User: The target is a bacterial molybdopterin synthase sulfur carrier subunit: MRVIVEMYGPLQRYNKDGQRRAELDIEEDVTVRDLLVKLGMDMDEPWNAGLNGTLADPSDKLSEGSLLVVFPPMAGG

The starting antibody Fv is: VH: QVQLVQSGGGVVQPRRSLRLSCAASGFTFSDYDMHWVRQAPGKGLEWVAVISGKGNKTYYADSVKGRFTVSRDNSKNTLYLQMNSLRAEDTSVYYCARNDVYSDPSSPSNYYFATWGQGTLVTVSS VL: QPVLTQPPSASGSPGQRVTISCSGSSSNGEDMDVNWYQQLPGTAPKLLIYSNNKRPSGVPDRFSGSKSGTSASLAISGLQSEDEAVYYCAAPEINFPFTQVFGGGTKLTVL

Structure prediction before any mutation:
Amino acid sequence: MRVIVEMYGPLQRYNKDGQRRAELDIEEDVTVRDLLVKLGMDMDEPWNAGLNGTLADPSDKLSEGSLLVVFPPMAGG
Amino acid sequence: QVQLVQSGGGVVQPRRSLRLSCAASGFTFSDYDMHWVRQAPGKGLEWVAVISGKGNKTYYADSVKGRFTVSRDNSKNTLYLQMNSLRAEDTSVYYCARNDVYSDPSSPSNYYFATWGQGTLVTVSS
Amino acid sequence: QPVLTQPPSASGSPGQRVTISCSGSSSNGEDMDVNWYQQLPGTAPKLLIYSNNKRPSGVPDRFSGSKSGTSASLAISGLQSEDEAVYYCAAPEINFPFTQVFGGGTKLTVL
């Protein structure tokens, strides 16, 4: 299935070719956490996600045409 | 006919509490993150807080962190703002807003507020 | 963190074209898309422009937005008396796409 991944700040280095926005072709039945691990993220590194315009949990499943946005924690926030 | 209707404002003394409500209709409430934005009299807009569609993730502006709590009841299609330890500088019109996203292949995604409540005045006076 | 700077006021006569600028701080390393909101006296803000230059349904095409580098601009052509309002630009904080930072607002007077 095709998904779009946007990565912000230092997390951008994990995206395909280090791009802010990349289109990926992935297997079905993949969670947010599963995809980030496959991209090389250590789950000890702090991150937040949005999925299809909403803040998401690591266990949320991706679907065809999903927009995944990954960003660092808010400073002071 | 997407709509946000607010209630719960008023005049309150410093260090007291107040809860604001924002009732949603015309869309699937739990699919959308929701925001609070405030405006002090004669001043500009200030973002206050966001809550996820499920209600389990929240973020706050530094000016309210530790004093305000955003929550939602998806069975009632209602967003809340619990304001504790109120200060004179919290005097504002409070707006609720729905988070919307735009994305296409040629540009990064963009988030914006297409739907706003009518605003609720909170006055904190001694 | 970006500071969005707008002129505090602008003015024009009916039928004229007015532009309102919005500039980010010199330290915003990422170009973030800009939204524009109109606030008529005594009312809630209304989305006017999103993603730099896109108009939601119901916004007249005499309102347009553009962005060049760290500067964004709202243009209003064919100025009308009902355009008298405060106009805010907005963008997320760098690296926090689910937030909005607002400019200080520009009060437009129609003379």
């Amino acid at each position: 299935m095709r998904v779009i991944v946007e990565m912000y700040g230092p997390l951008q280095r994990y995206n395909k070719d280090g791009q802010r926005r990349a289109e990926l072709d992935i297997e079905e039945d993949v969670t947010v956490r599963d995809l980030l691990v496959k991209l090389g993220m250590d789950m000890d590194e702090p991150w937040n996600a949005g999925l299809n315009g909403t803040l998401a949990d690591p266990s949320d499943k991706l679907s065809e045409g999903s927009l995944l946005v990954v960003f660092p924690p808010m400073a002071g926030g | 006919q997407v709509q946000l209707v607010q209630s719960g404002g008023g005049v309150v003394q410093p260090r007291r509490s107040l809860r604001l409500s924002c009732a949603a209709s015309g869309f699937t409430f739990s699919d959308y993150d929701m925001h609070w934005v405030r405006q002090a009299p004669g001043k500009g807009l200030e973002w206050v807080a966001v809550i996820s569609g499920k209600g389990n993730k929240t973020y706050y502006a530094d000016s309210v962190k530790g004093r305000f709590t955003v929550s939602r009841d998806n069975s009632k299609n209602t967003l809340y703002l619990q304001m504790n330890s109120l200060r004179a500088e919290d005097t504002s019109v409070y707006y609720c807003a729905r988070n919307d996203v735009y994305s296409d292949p040629s540009s990064p995604s963009n988030y914006y507020f297409a739907t706003w409540g009518q605003g609720t005045l909170v006055t904190v006076s001694s | 963190q970006p500071v969005l700077t707008q002129p505090p006021s602008a003015s024009g006569s009916p039928g004229q074209r007015v532009t309102i600028s919005c500039s980010g701080s010199s330290s915003n390393g990422e170009d973030m898309d800009v939204n524009w909101y109109q606030q008529l006296p005594g009312t809630a803000p209304k989305l006017l422009i999103y993603s730099n230059n896109k108009r939601p349904s119901g916004v007249p095409d005499r309102f347009s937005g553009s962005k060049s580098g760290t500067s964004a601009s709202l243009a209003i052509s064919g100025l009308q008396s009902e355009d008298e309002a405060v106009y805010y630009c907005a963008a997320p904080e760098i690296n926090f796409p689910f937030t909005q930072v607002f400019g200080g607002g520009t009060k437009l007077t129609v003379l």

Where is the site?

Reply: It spans target strands bearing Glu6, Tyr8, Arg21, Leu67 and Phe71, the loop from Asn52 to Asp60, and Met74. Binder residues carry VH or VL, all others are the target's, and numbering is sequential along each chain. All structures and binding changes here are computed, with none confirmed by measurement.

User: Is binding impaired by VH serine 103 to tryptophan?

Reply: This CDR-H3 serine hydrogen bonds to Arg21. Predicted binding is enhanced, making this candidate the running best. Tryptophan gives up that bond to lie against Asn52 and Leu67, and VH Ser109 also reaches Leu67. Covering nonpolar surface probably outweighs the lost bond.

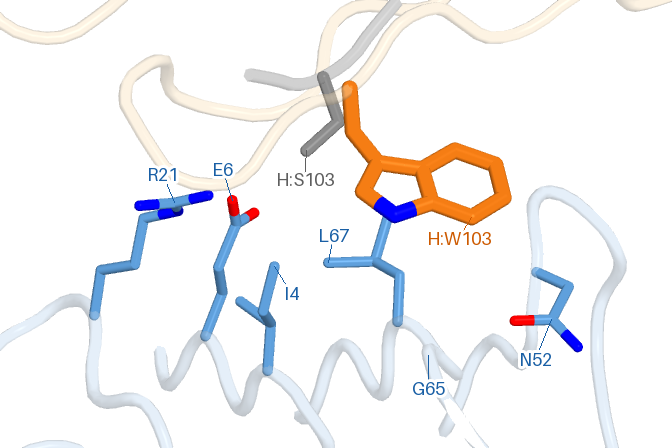
VH serine 103 to tryptophan near Arg21, Asn52 and Leu67, with the old side chain gray, the new orange and target residues blue. Throughout, dashed lines are the polar contacts of just the one model drawn; some don't hold up in repeat predictions, and the text doesn't count them.

User: Does VH serine 109 to arginine improve or worsen binding?

Reply: This CDR-H3 serine touches Leu67 and bonds to Glu6 through both backbone and side chain. Predicted binding worsens greatly, so serine stays. Arginine bonds to and rests on Tyr8 instead, while VH Trp103 loses Asn52. Despite its complementary charge, it seems too long to engage Glu6.

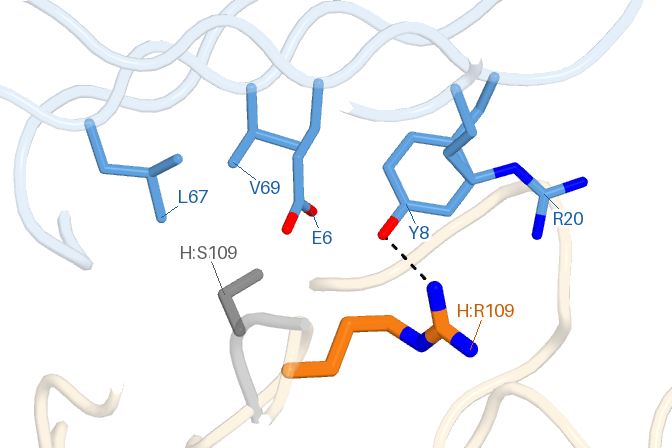
VH serine 109 to arginine near Glu6, Tyr8 and Leu67.

User: Rate VL glutamate 93 to arginine.

Reply: The glutamate, in CDR-L3, only grazes Met74. The substitution is predicted to be beneficial and joins the running best. Arginine settles against Met74, its long aliphatic stem plausibly suiting that nonpolar side chain.

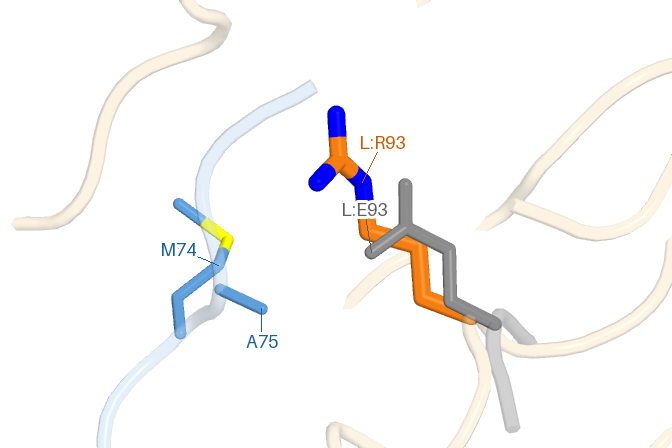
VL glutamate 93 to arginine near Met74 and Ala75.

User: True or false: VL proline 97 to arginine would boost affinity.

Reply: This CDR-L3 proline sits against Tyr8 and Phe71. False; predicted affinity falls, and proline stays. Arginine reaches both rings, but VL Arg93 loses Met74 and VL Asn95 loses its bond to Gly9. Proline's rigidity may position those neighbors.

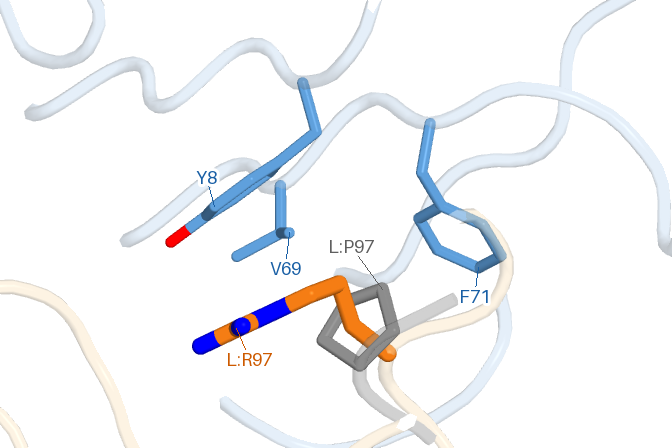
VL proline 97 to arginine near Tyr8 and Phe71.

User: Would VH tyrosine 59 to threonine compromise the binder's hold?

Reply: This CDR-H2 tyrosine hydrogen bonds to Asn48 and leans on it and Leu55. Yes, the modelled hold weakens, so tyrosine remains. Threonine touches Met74 instead, probably being too short to replace the ring and its hydroxyl.

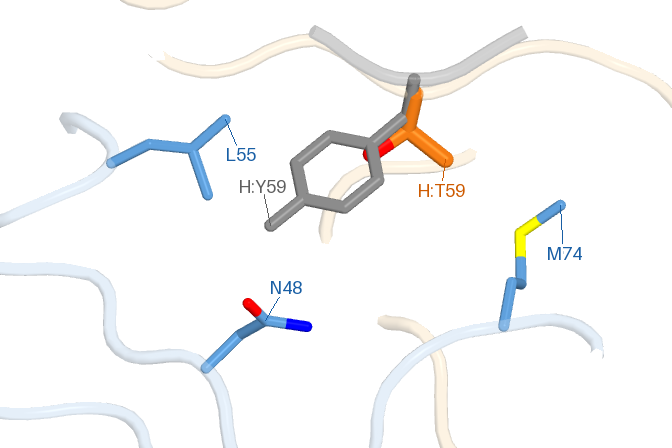
VH tyrosine 59 to threonine near Asn48, Leu55 and Met74.

User: Is binding impaired by VH serine 106 to tyrosine with VL asparagine 95 to histidine?

Reply: The CDR-H3 serine skims Arg21; the CDR-L3 asparagine contacts Tyr8 and Pro72 and bonds to Gly9's backbone. No, predicted binding is preserved, and the running best stands. Tyrosine hardly engages Arg21, while histidine rests on Gly9 and Pro72, suggesting the hydrogen bond is replaceable.

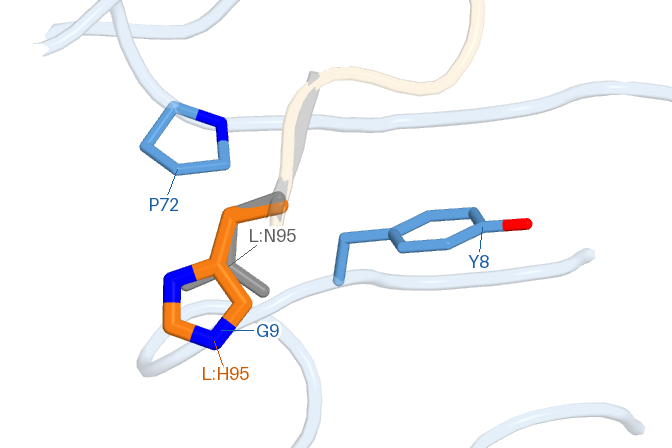
VL asparagine 95 to histidine near Tyr8, Gly9 and Pro72.

User: Does VH aspartate 33 to leucine with VH serine 106 to glycine improve or worsen binding?

Reply: The CDR-H1 aspartate lies against Thr54 and Leu55, bonding to the latter's backbone; the serine skims Arg21. Predicted binding worsens sharply, and neither is kept. Leucine merely brushes Gly53, glycine stays marginal, and VH Lys57 no longer rests on Ala56 and Asp57. A disturbed fit around position 33 seems likely, though the pair cannot separate the effects.

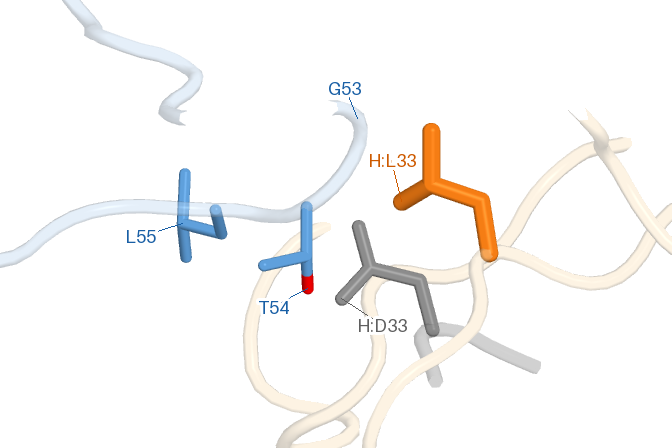
VH aspartate 33 to leucine near Gly53, Thr54 and Leu55.

User: Rate VH valine 50 to phenylalanine.

Reply: This CDR-H2 valine contacts Leu55. The prediction is very harmful, so valine stays. Phenylalanine still meets Leu55, but VH Asp33 stops packing there, and VH Lys57 shifts its packing from Ala56 and Asp57 to Leu55. The ring probably crowds its neighbors.

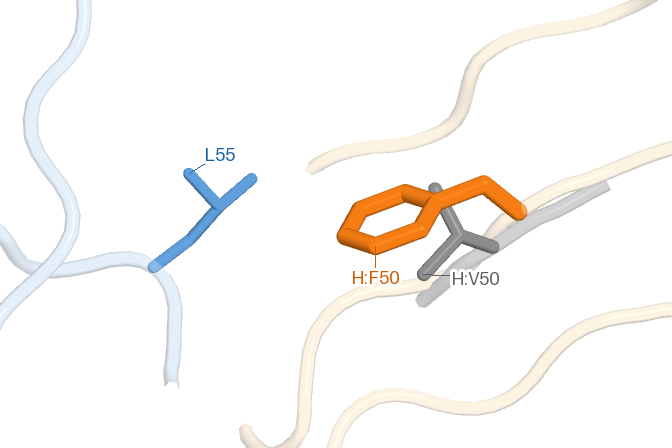
VH valine 50 to phenylalanine near Leu55.

User: True or false: VH aspartate 33 to serine would boost affinity.

Reply: The aspartate touches Thr54 and Leu55 and bonds to Leu55's backbone. False; computed affinity drops steeply, and aspartate remains. Serine keeps that bond and adds others to Thr54, though packing against Leu55 disappears, as does VH Trp47's contact with Met74. Hydrogen bonds alone do not explain this; aspartate's particular shape or charge may matter.

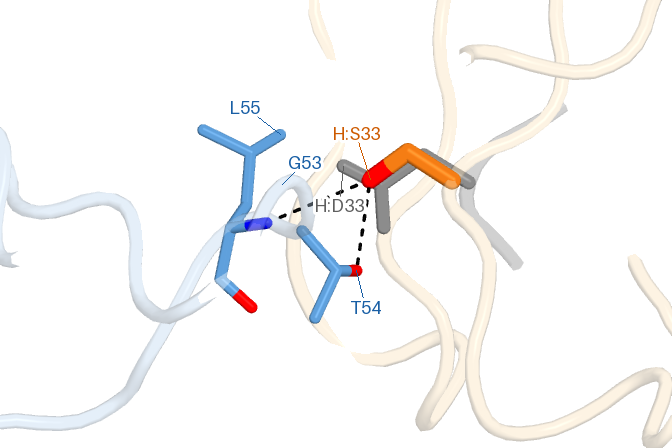
VH aspartate 33 to serine near Thr54 and Leu55.

User: Would VL asparagine 95 to threonine compromise the hold?

Reply: The asparagine meets Tyr8, Pro72 and Gly9's backbone. Unlikely; the predicted hold is about the same, leaving the running best unchanged. Like histidine, threonine rests on Gly9 and Pro72, perhaps offsetting the lost hydrogen bond.

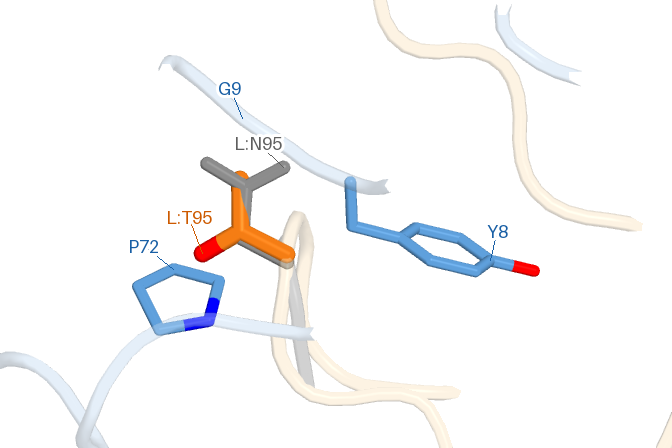
VL asparagine 95 to threonine near Tyr8, Gly9 and Pro72.

User: Is binding impaired by VH serine 52 to tyrosine?

Reply: This CDR-H2 serine sits against Leu55. Yes, predicted binding is severely impaired, so serine stays. Tyrosine covers Leu55 and Ala56, but VH Lys57 loses Ala56 and its salt bridge to Asp57. The added bulk apparently displaces that lysine.

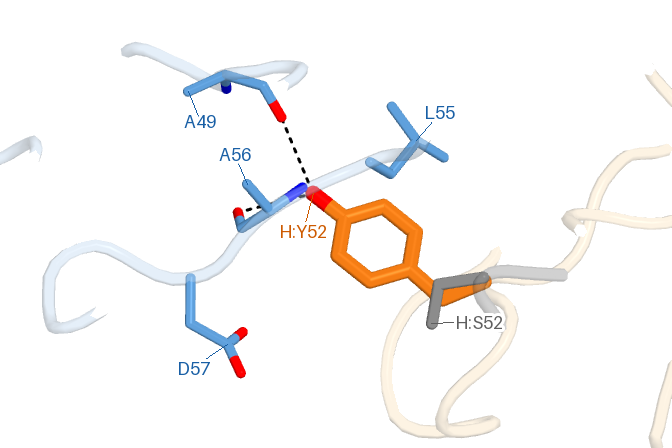
VH serine 52 to tyrosine near Leu55, Ala56 and Asp57.

User: Does VH proline 105 to aspartate with VL threonine 99 to isoleucine improve or worsen binding?

Reply: The CDR-H3 proline scarcely reaches Ile4 and Arg21, and the CDR-L3 threonine grazes Met74. Predicted binding improves, and both enter the running best. Aspartate forms a salt bridge with Arg2 and a backbone bond to Arg21, while isoleucine nestles against Met74. Charge pairing, nonpolar contact or both could be responsible.

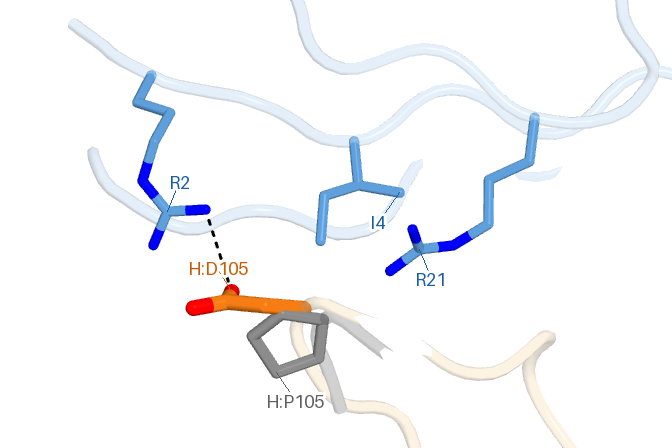
VH proline 105 to aspartate near Arg2, Ile4 and Arg21.

User: Rate VH proline 108 to serine with VL asparagine 95 to isoleucine.

Reply: The CDR-H3 proline brushes Glu6 and Arg21; the asparagine bonds to Gly9 and touches Pro72. The pair is predicted to be harmful and is dropped. Serine stays peripheral, isoleucine keeps only Pro72, and VL Phe98 loses Thr54. A looser CDR-H3 could contribute, as could isoleucine lacking the Gly9 contact that histidine and threonine make.

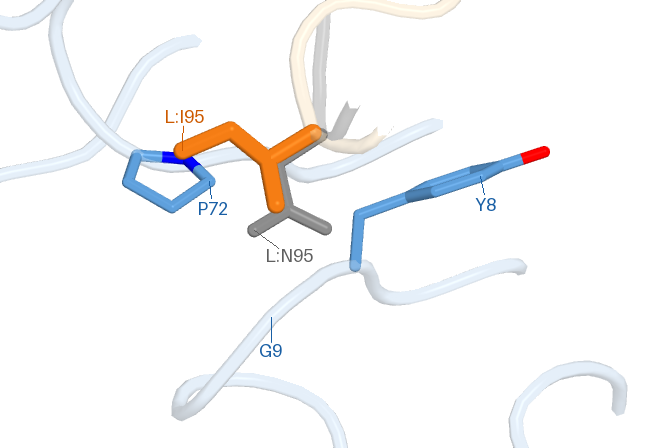
VL asparagine 95 to isoleucine near Gly9 and Pro72.

User: True or false: VH serine 106 to aspartate would boost affinity.

Reply: The serine only skims Arg21. False; predicted affinity stays level, and the running best stands. Aspartate also scarcely reaches Arg21, probably lying too far out for a salt bridge.

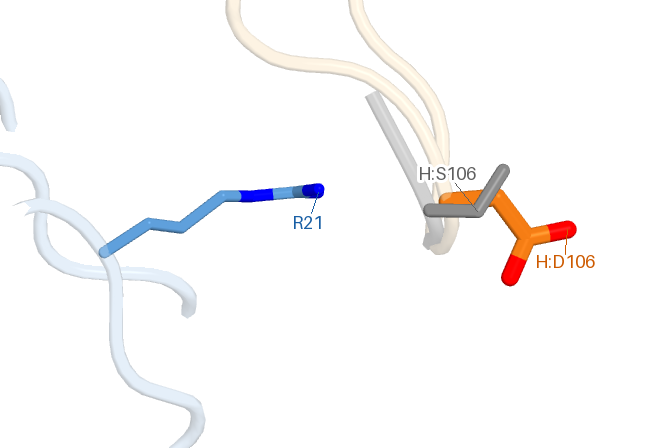
VH serine 106 to aspartate near Arg21.

User: Would VH tyrosine 111 to threonine with VL isoleucine 99 to valine compromise the hold?

Reply: The CDR-H3 tyrosine touches Gly53, and the isoleucine Met74. Unlikely; the modelled hold is similar, and the candidate is not carried forward. Neither smaller residue contacts the target consistently, suggesting that those two contacts contribute little.

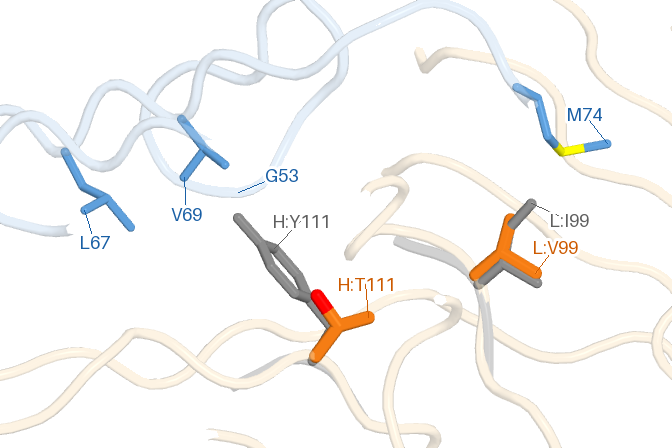
VH tyrosine 111 to threonine and VL isoleucine 99 to valine, with Gly53 and Met74.

User: Is binding impaired by VH asparagine 56 to aspartate with VH serine 109 to threonine?

Reply: The CDR-H2 asparagine hydrogen bonds to Asp57; the serine bonds to Glu6 and touches Leu67. Yes, predicted binding suffers, and neither is kept. Threonine preserves serine's contacts, whereas aspartate puts negative charge beside Asp57. Repulsion is the likelier cause, though neither substitution is seen alone.

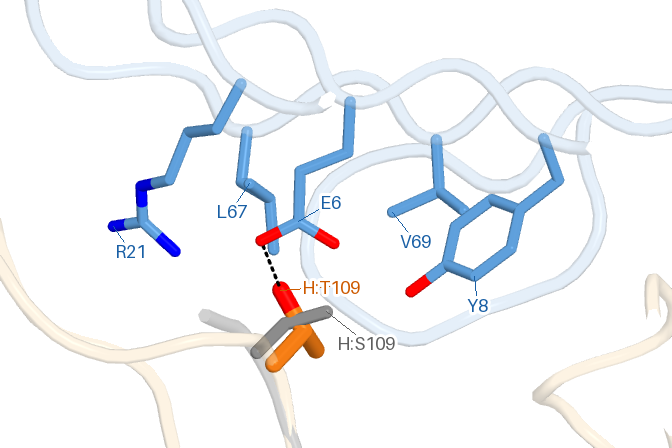
VH serine 109 to threonine near Glu6 and Leu67.

User: Does VH aspartate 104 to glutamate improve or worsen binding?

Reply: This CDR-H3 aspartate bonds to Arg21 through its backbone. The prediction looks neutral, so aspartate stays. Glutamate only brushes Arg21 and VH Asp105 loses its Arg2 salt bridge, but a new backbone bond from VH Trp103 to Arg21 may compensate.

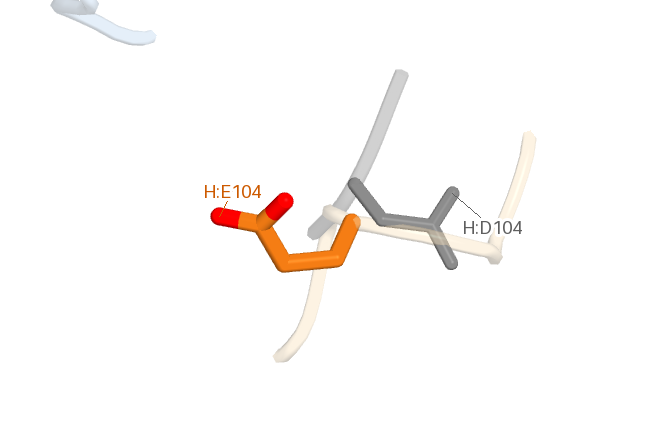
VH aspartate 104 to glutamate, with no target residue close enough to draw.

User: Which design is best overall?

Reply: The one combining VH Trp103, VH Asp105, VL Arg93 and VL Ile99, predicted to bind far better than the start: VH: QVQLVQSGGGVVQPRRSLRLSCAASGFTFSDYDMHWVRQAPGKGLEWVAVISGKGNKTYYADSVKGRFTVSRDNSKNTLYLQMNSLRAEDTSVYYCARNDVYWDDSSPSNYYFATWGQGTLVTVSS VL: QPVLTQPPSASGSPGQRVTISCSGSSSNGEDMDVNWYQQLPGTAPKLLIYSNNKRPSGVPDRFSGSKSGTSASLAISGLQSEDEAVYYCAAPRINFPFIQVFGGGTKLTVL

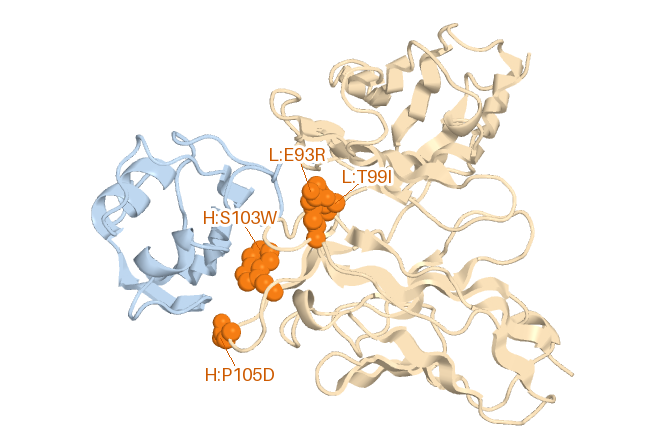
The final complex, with the target pale blue, the binder pale orange and changed side chains as orange spheres.

User: What does this target want from a binder?

Reply: The predictions favor a close fit around Leu55: aspartate at VH 33, small side chains at VH 50 and 52, and tyrosine at VH 59. Nearby, VH Lys54, VH Asn56 and VH Lys57 complement the acidic patch of Asp57 and Asp60.

Along the strands, they favor a large aromatic at VH 103 over Leu67, a small hydroxyl residue at VH 109 for Glu6, and VL Pro97 against Tyr8 and Phe71, flanked by VL Phe96 and VL Phe98. VL Arg93 suits Met74, and VH Asp105 with VL Ile99 helps as a pair. VH 106 appears tolerant, and VL 95 accepts the polar replacements tried.

They disfavor bulky rings at VH 50 or 52, arginine at VH 109 or VL 97, replacing VH Asp33, shortening VH Tyr59 and, probably, negative charge beside Asp57.